The target is the MIP18 family-like domain-containing protein.

Target sequence: MTEERKIEQLGEKIVEVLKTIYDPEIPVDIYELGLVYDVFVNEDFDVKILMTLTSPNCPVAESLPMEVKEKVQSIDEVHETIVELTFDPPWNQDMMSEVAKLELGFL

Starting nanobody, numbered sequentially along the chain: QLQLQESGPGLVKPSETLSLTCTVSGGSIYSILAYWGWIRQPPGKGLEWIGHIDYSGRADYNPSLENRVTISVDTSKNQFSLKLSSVTAADTAVYYCARKIKNKTDPLAFDYRGQGTLVTVSS

Predicted structure:
Amino acid sequence: MTEERKIEQLGEKIVEVLKTIYDPEIPVDIYELGLVYDVFVNEDFDVKILMTLTSPNCPVAESLPMEVKEKVQSIDEVHETIVELTFDPPWNQDMMSEVAKLELGFL
Amino acid sequence: QLQLQESGPGLVKPSETLSLTCTVSGGSIYSILAYWGWIRQPPGKGLEWIGHIDYSGRADYNPSLENRVTISVDTSKNQFSLKLSSVTAADTAVYYCARKIKNKTDPLAFDYRGQGTLVTVSS
């Protein structure tokens, strides 16, 4: 399997893991909610996740990034996981997928 | 902050190939979650999705253009490109490069877009 195919397959596994992690106040996973701004994987299988929260005052500001780190790190191929929290840009409802908007009644 | 910039000739003769490059700065084209796309807006008309590509080279095109369009990625230069062959006056438009996160199904739901570049097809 080529290096590009291995990284692509790991990217798919990471997305599936992110879909299992929920905001405790909004019943939508963080991927569909648009809280994950980016995921990067290098050739050494180090993973960086750039993410946000629905507000800067969110009570899960410490626990949600830690859950993301722990679950992504548990993927066998992953060497190291870094989760970076940012509020630039601030999250807004337009960042949600169409599926999430429909489930929450915004459409 | 992520920035996208179009570059290429502003004037193309009919029957020739329109060729544009988008340079990505302040971020990486290697993003697992992103599609890198091209859209255009003909004078007085709405936006038209041309196609997109991910970092691995998997591309998807607007069916109305797919016989004439190629999108490619150059990861070493952090760039992606558009080639549109056999152009006519109908291809005159403002062309934008853009990024879309894969969780969005709307092909026009971009979170970052370039300034746009006018390409005129004229003899």
């Amino acid at each position: 399997m080529t290096e590009e195919r291995k990284i692509e397959q790991l990217g798919e596994k990471i997305v599936e893991v992110l879909k299992t992690i929920y905001d405790p106040e909004i019943p939508v996973d963080i991927y569909e909610l648009g809280l994950v701004y980016d995921v990067f994987v290098n050739e050494d299988f180090d993973v960086k996740i750039l993410m946000t929260l629905t507000s800067p005052n969110c009570p899960v500001a410490e626990s949600l990034p830690m859950e993301v780190k722990e679950k992504v790190q548990s993927i066998d191929e992953v060497h190291e996981t870094i989760v970076e929290l940012t509020f630039d840009p601030p999250w807004n409802q337009d960042m949600m997928s169409e599926v999430a908007k429909l489930e929450l009644g915004f459409l | 902050q992520l920035q996208l910039q179009e570059s290429g000739p502003g004037l193309v003769k009919p029957s020739e190939t329109l060729s544009l490059t988008c340079t990505v700065s302040g971020g990486s084209i290697y993003s697992i979650l992103a599609y890198w796309g091209w859209i255009r807006q003909p004078p007085g008309k709405g936006l038209e999705w041309i196609g997109h590509i991910d970092y691995s080279g998997r591309a998807d095109y607007n069916p109305s253009l797919e016989n004439r369009v190629t999108i490619s990625v150059d990861t070493s230069k952090n760039q992606f490109s558009l080639k549109l062959s056999s152009v006519t006056a109908a291809d005159t438009a403002v062309y934008y490069c853009a990024r879309k996160i894969k969780n969005k199904t709307d092909p026009l739901a971009f979170d970052y877009r370039g300034q746009g570049t006018l390409v005129t097809v004229s003899s």

All structures and binding effects described here are inferred by computation, and none has been measured.

With N to S at position 103 of the binder, predicted engagement of the target falls far below that of the starting design. N103, in CDR3, hydrogen bonds with target Y31, including its backbone, and rests against both Y31 and S97. Serine is also polar, but it may be too short to reach the same backbone. The variant has no reliable bound model to check that against, and the starting design stays.

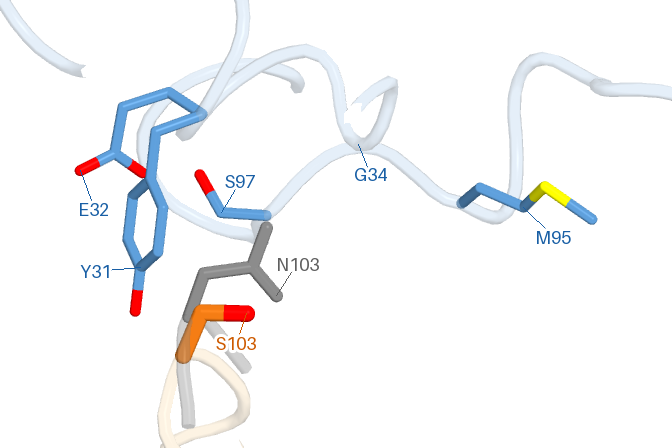
N to S at binder position 103 near target Y31 and S97, with the old side chain in gray, the new one in orange and target residues in blue. Dashes in these pictures mark polar contacts in a single prediction; the description keeps to bonds found in a majority of the models.

The next variant has S to R at position 31, in CDR1, and its computed binding is much weaker than that of the starting design. The binder's serine hydrogen bonds to target D38. Arginine can pair well with aspartate, but this variant cannot be placed on the target with confidence. A likely reason is that a spacing suited to a small hydroxyl leaves no room for such a long side chain.

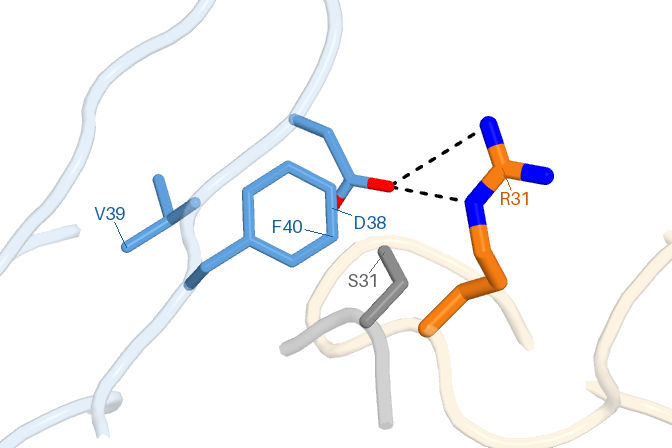
S to R at binder position 31, with target D38, V39 and F40.

L to V at position 33 leaves the binder's predicted hold on the target much tighter. Leucine at this CDR1 position lies against target V36, D38 and V39, while valine keeps D38 and V39 and gives up V36. The contacts alone don't explain the gain, though a shorter, beta-branched residue may sit more comfortably beside the target strand. This variant becomes the best design so far, and V33 is carried forward.

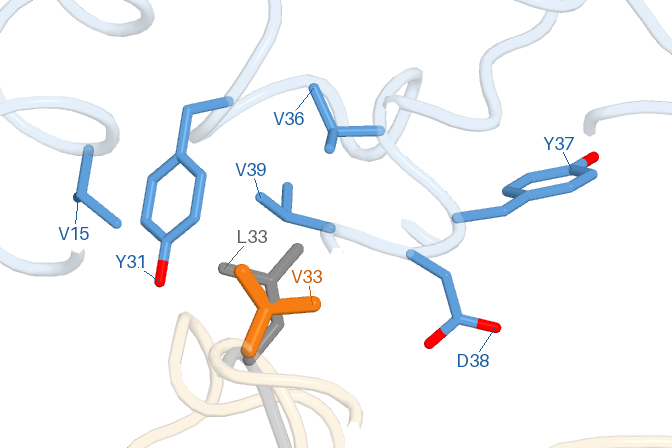
L to V at binder position 33, with target V36, D38 and V39.

Modelled engagement wanes sharply with I to L at position 32. The binder's I32 forms a backbone-to-backbone hydrogen bond with target V39 and nestles against G11, V39 and V41. Leucine keeps that bond and the valine contacts but loses G11, on a target helix. Binder R99 gains a hydrogen bond to the backbone of target Y37, which does not compensate. Since the two side chains are isomers, shape probably matters here as well as hydrophobicity.

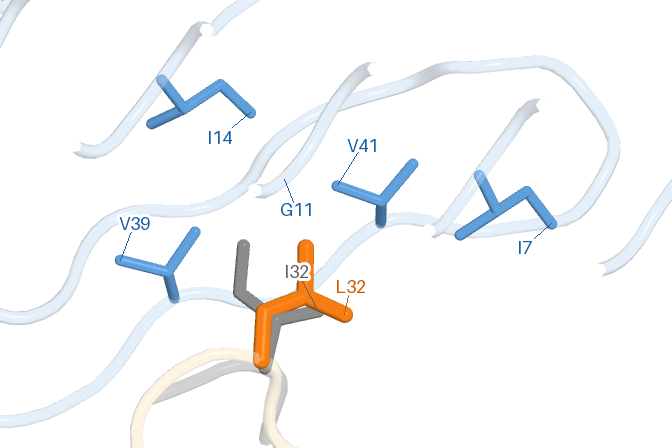
I to L at binder position 32, with target G11, V39 and V41.

For N to Y at position 103, predicted binding is far weaker than that of the best design so far. The asparagine hydrogen bonds to the backbone of target Y31 and fits against Y31 and S97, whereas the tyrosine variant yields no trustworthy complex. The large ring presumably cannot put its hydroxyl where the compact amide sits.

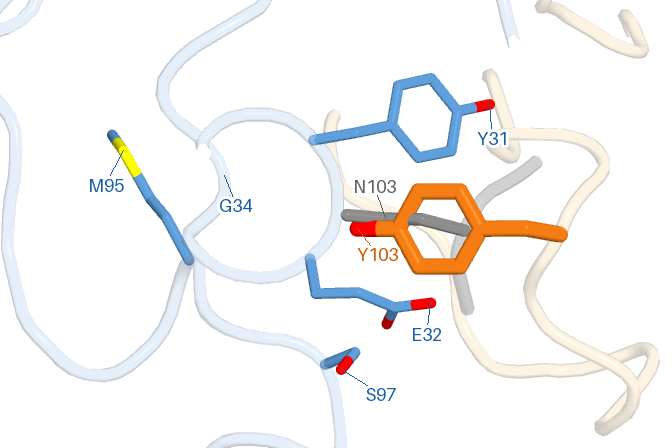
N to Y at binder position 103, with target Y31, E32 and S97.

K to R at position 104 loosens the binder's computed hold. K104, in CDR3, hydrogen bonds to the backbone of target D94 and lies along M95, M96 and S97. Arginine only grazes D94 and M95. The positive charge is conserved, so the loss seems to come from geometry, with the broad, flat guanidinium fitting less well than lysine's slim chain and terminal amine.

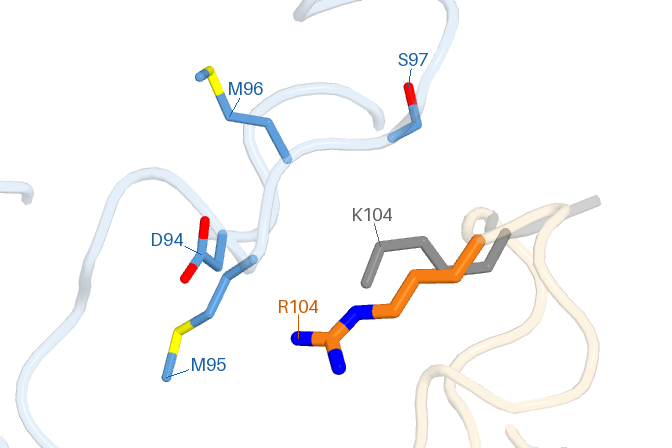
K to R at binder position 104, with target D94, M95, M96 and S97.

Engagement is also predicted to decline with N to I at position 103. Isoleucine still contacts target Y31 and S97, but the hydrogen bond to the Y31 backbone is gone. Next door, binder K104 gains a hydrogen bond to the backbone of target M96, loses its contact with S97 and comes close to the like-charged target K101. Isoleucine appears to fill the space tolerably without replacing the amide's polar role.

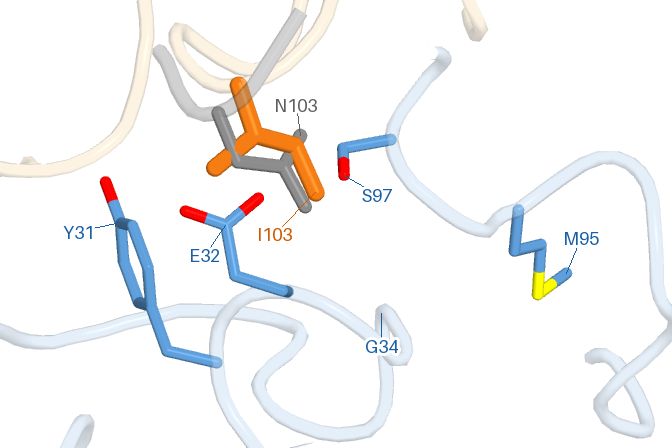
N to I at binder position 103, with target Y31, M95 and S97.

The variant with K to S at position 104 is computed to bind far more weakly than the best design so far. No dependable bound arrangement emerges for it. Serine probably lacks the length both to reach the backbone of target D94 and to cover M95 through S97 as lysine does, and it removes the charge as well.

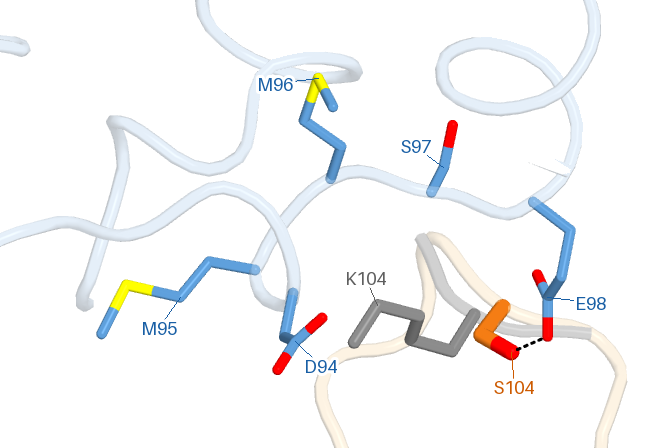
K to S at binder position 104, with target D94 through E98.

R to K at position 58 leaves the predicted hold about as it was. In the best design so far, this CDR2 arginine sits near target R5, a like charge, although in the starting model it forms a salt bridge with target E8. Lysine makes no consistent contact with the target. The position seems to contribute little on balance, and R58 stays.

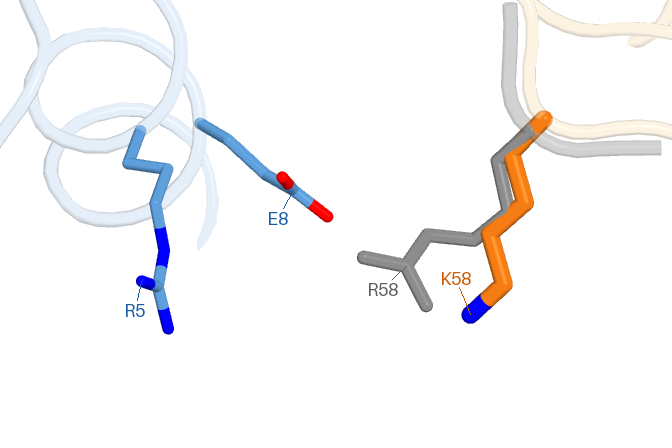
R to K at binder position 58, with target R5 and E8.

Computed engagement drops steeply with S to V at position 31. In the best design so far, the serine hydrogen bonds to target D38 and touches F40. With valine, the model finds no convincing way to bind. Valine is only modestly larger, but it is branched and has no hydroxyl, which suggests that this site needs a residue that is both small and polar.

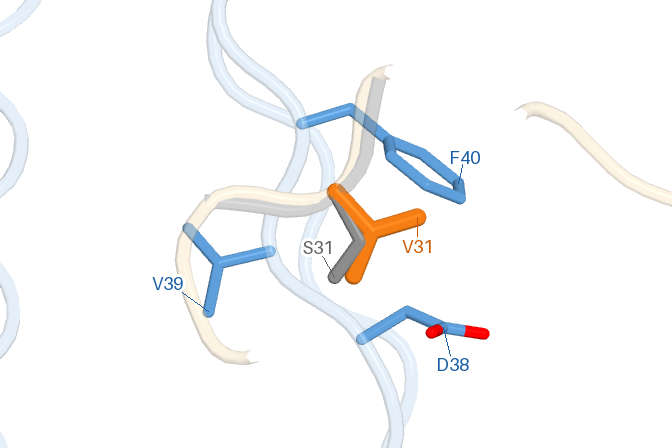
S to V at binder position 31, with target D38, V39 and F40.

With I to N at position 32, binding is expected to be much weaker than that of the best design so far. The variant's placement is too uncertain to read contacts from. Asparagine could in principle keep the backbone hydrogen bond to target V39, so the likelier problem is a polar amide facing the nonpolar patch of G11, V39 and V41 that isoleucine covers.

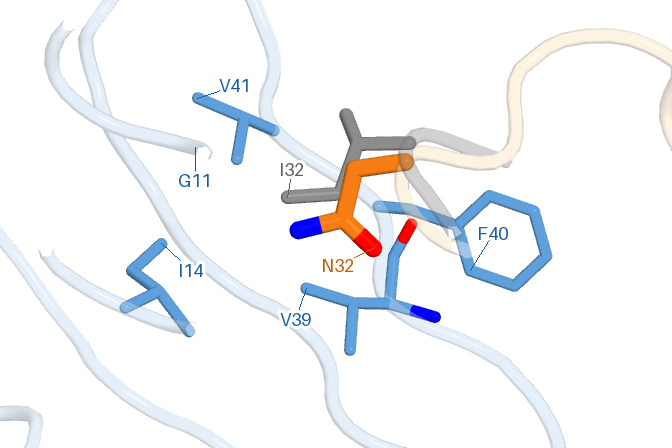
I to N at binder position 32, laid onto the earlier design's pose, with target G11, V39 and V41.

K to I at position 104 makes the modelled hold far looser, and no credible complex results. Isoleucine offers hydrocarbon for target M95 and M96, but it is shorter than lysine and has no amine for the D94 backbone. Taken with the arginine and serine variants, this points to a need for a long, slender side chain with a positively charged tip.

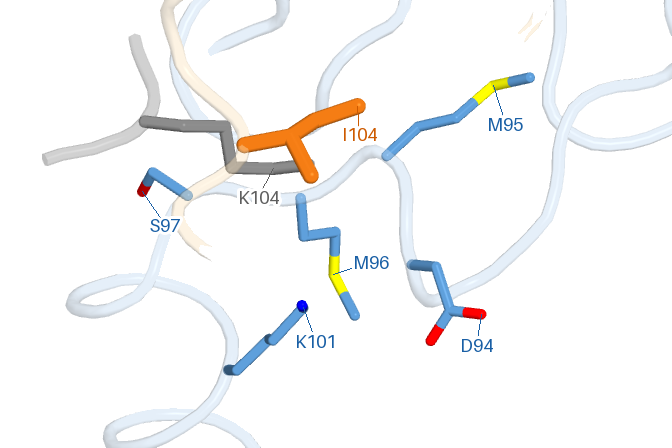
K to I at binder position 104, with target D94, M95, M96 and S97.

Predicted engagement intensifies greatly with I to N at position 101. The isoleucine, in CDR3, only brushes target Y37, whereas asparagine hydrogen bonds to the backbone of target V36. Elsewhere, binder S31 gains close contact with target D38 and a hydrogen bond to the V39 backbone, and binder R99 gains a hydrogen bond to the target's Y37 backbone. Binder I32 and Y55 lose their contacts with target V41 and I7, respectively. The amide plausibly satisfies an available backbone group and helps both CDR1 and CDR3 settle on the strand. N101 joins V33 in the best design so far.

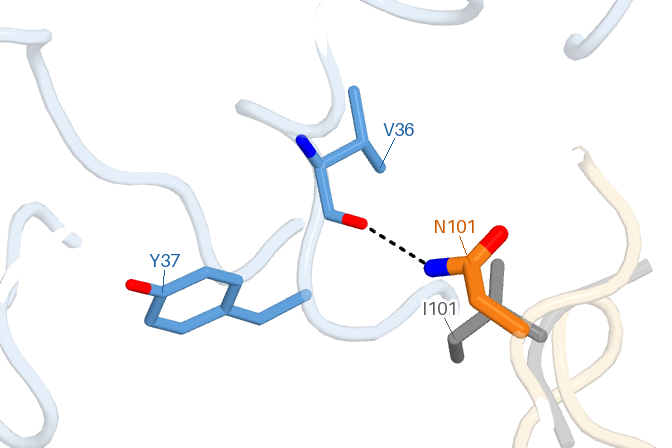
I to N at binder position 101, with target V36 and Y37.

On this background, S to K at position 31 gives far weaker predicted binding. The serine now hydrogen bonds to target D38 and the V39 backbone while fitting against D38 and F40. The lysine variant has no well-defined bound position. As with arginine, the chance to pair with D38 apparently cannot make up for crowding a snug site.

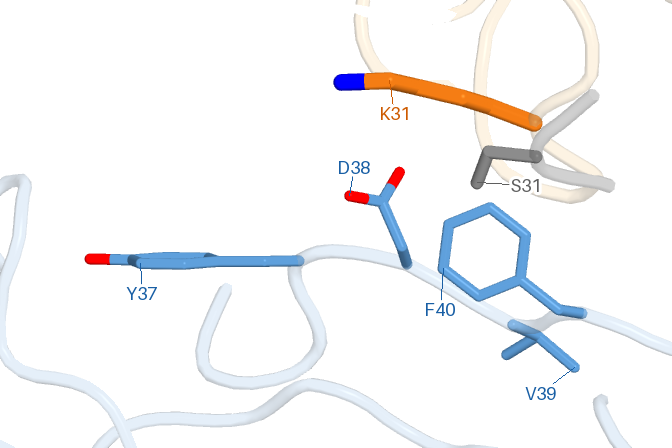
S to K at binder position 31, with target Y37 through F40.

N to Y at position 103, now alongside N101, leaves the computed hold much looser than in the best design so far. Here N103 hydrogen bonds to the backbones of target Y31, E32 and M95. Tyrosine leans on target V15 and Y31 but makes none of those bonds. Binder N101 also loses its bond to target V36, and binder S31 loses its packing with target D38 and its bond to V39. The ring seems to unseat neighbouring parts of the interface as well as its own.

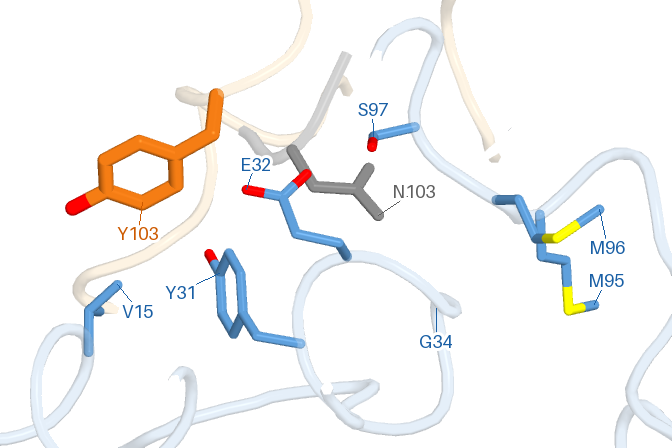
N to Y at binder position 103, with target V15, Y31, E32 and M95.

Modelled engagement strengthens with Y to L at position 30. The tyrosine, in CDR1, makes only glancing contact with target V39, F40 and V41, and leucine just skims V39 and F40. These contacts don't account for the improvement, though a smaller residue may be easier to accommodate at the rim. L30 is carried forward with V33 and N101.

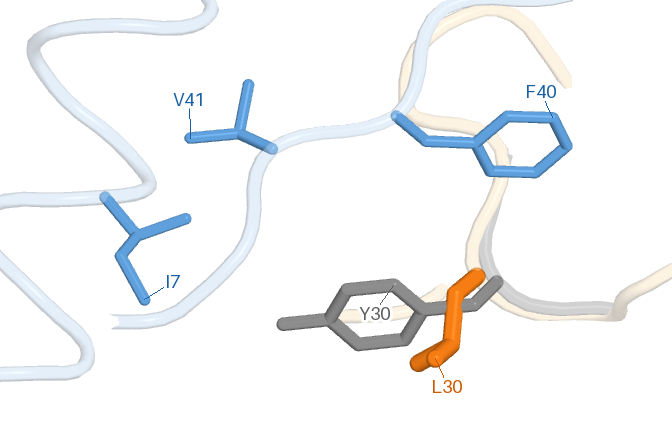
Y to L at binder position 30, with target I7, F40 and V41.

For Y to I at position 112, predicted binding is on par with that of the best design so far. The tyrosine, at the end of CDR3, lightly touches target P89, and isoleucine has no lasting contact. That marginal interaction appears to be worth little, and the substitution is not kept.

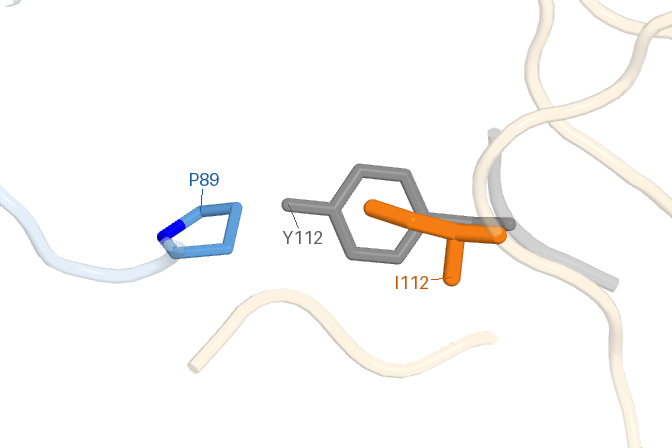
Y to I at binder position 112, with target P89.

R to F at position 99 weakens the binder's expected hold. This CDR3 arginine forms a salt bridge with target D38 and a hydrogen bond to the Y37 backbone, while phenylalanine hardly reaches Y37. Binder S28 and S31 also lose their packing against target F40, and S31 against D38. In exchange, binder Y55 meets target E8, binder Y112 meets target P89, and binder K104 hydrogen bonds to the target's M95 backbone. These scattered gains seem unable to replace the polar anchoring at the strand, so R99 stays.

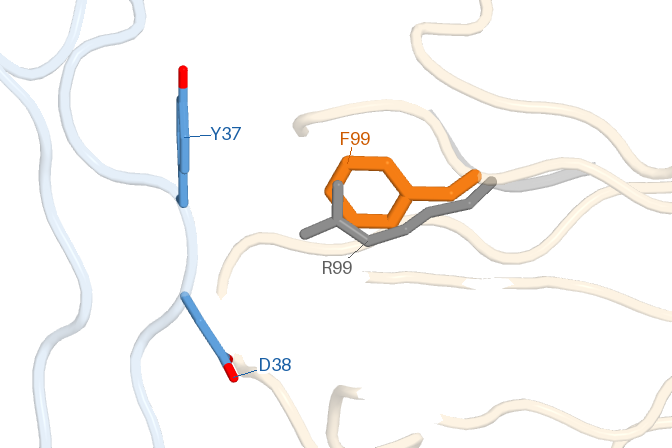
R to F at binder position 99, with target Y37 and D38.

The best design overall combines L to V at position 33, I to N at position 101 and Y to L at position 30. It is predicted to bind far better than the starting design, and its interface is modelled with confidence.

Final sequence: QLQLQESGPGLVKPSETLSLTCTVSGGSILSIVAYWGWIRQPPGKGLEWIGHIDYSGRADYNPSLENRVTISVDTSKNQFSLKLSSVTAADTAVYYCARKNKNKTDPLAFDYRGQGTLVTVSS

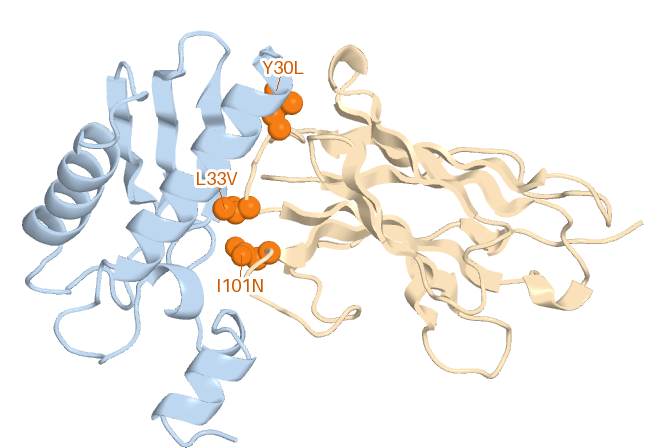
The whole final complex, with the target in pale blue, the binder in pale orange and the side chains that differ from the start as orange spheres.

For this target, the predictions favor a binder that follows the stretch from V36 to F40 closely and hydrogen bonds to its backbone. In the binder's CDR1, that means a small hydroxyl-bearing residue at 31 for target D38 and V39, isoleucine at 32 for target G11 and V39, and a compact valine at 33. Leucine is preferred to tyrosine at 30, for reasons the contacts leave open.

In CDR3, they favor arginine at 99 to pair with target D38, asparagine at 101 for the V36 backbone, asparagine at 103 for the backbones of Y31, E32 and M95, and lysine at 104 lying along D94 through E98. The backbones of binder T105 and D106 also bond to target E98, though no variant tests those positions. Binder positions 58 and 112 each tolerate the substitution tried.

The models argue against bulky or nonpolar residues at binder position 31, against trading the polar groups at 99 and 103 for rings or hydrocarbon, and against a polar residue at 32 or a short one at 104. Even conservative swaps, such as leucine at 32, serine at 103 and arginine at 104, cost predicted affinity, so at these positions a side chain's length and shape appear to matter along with its chemical class.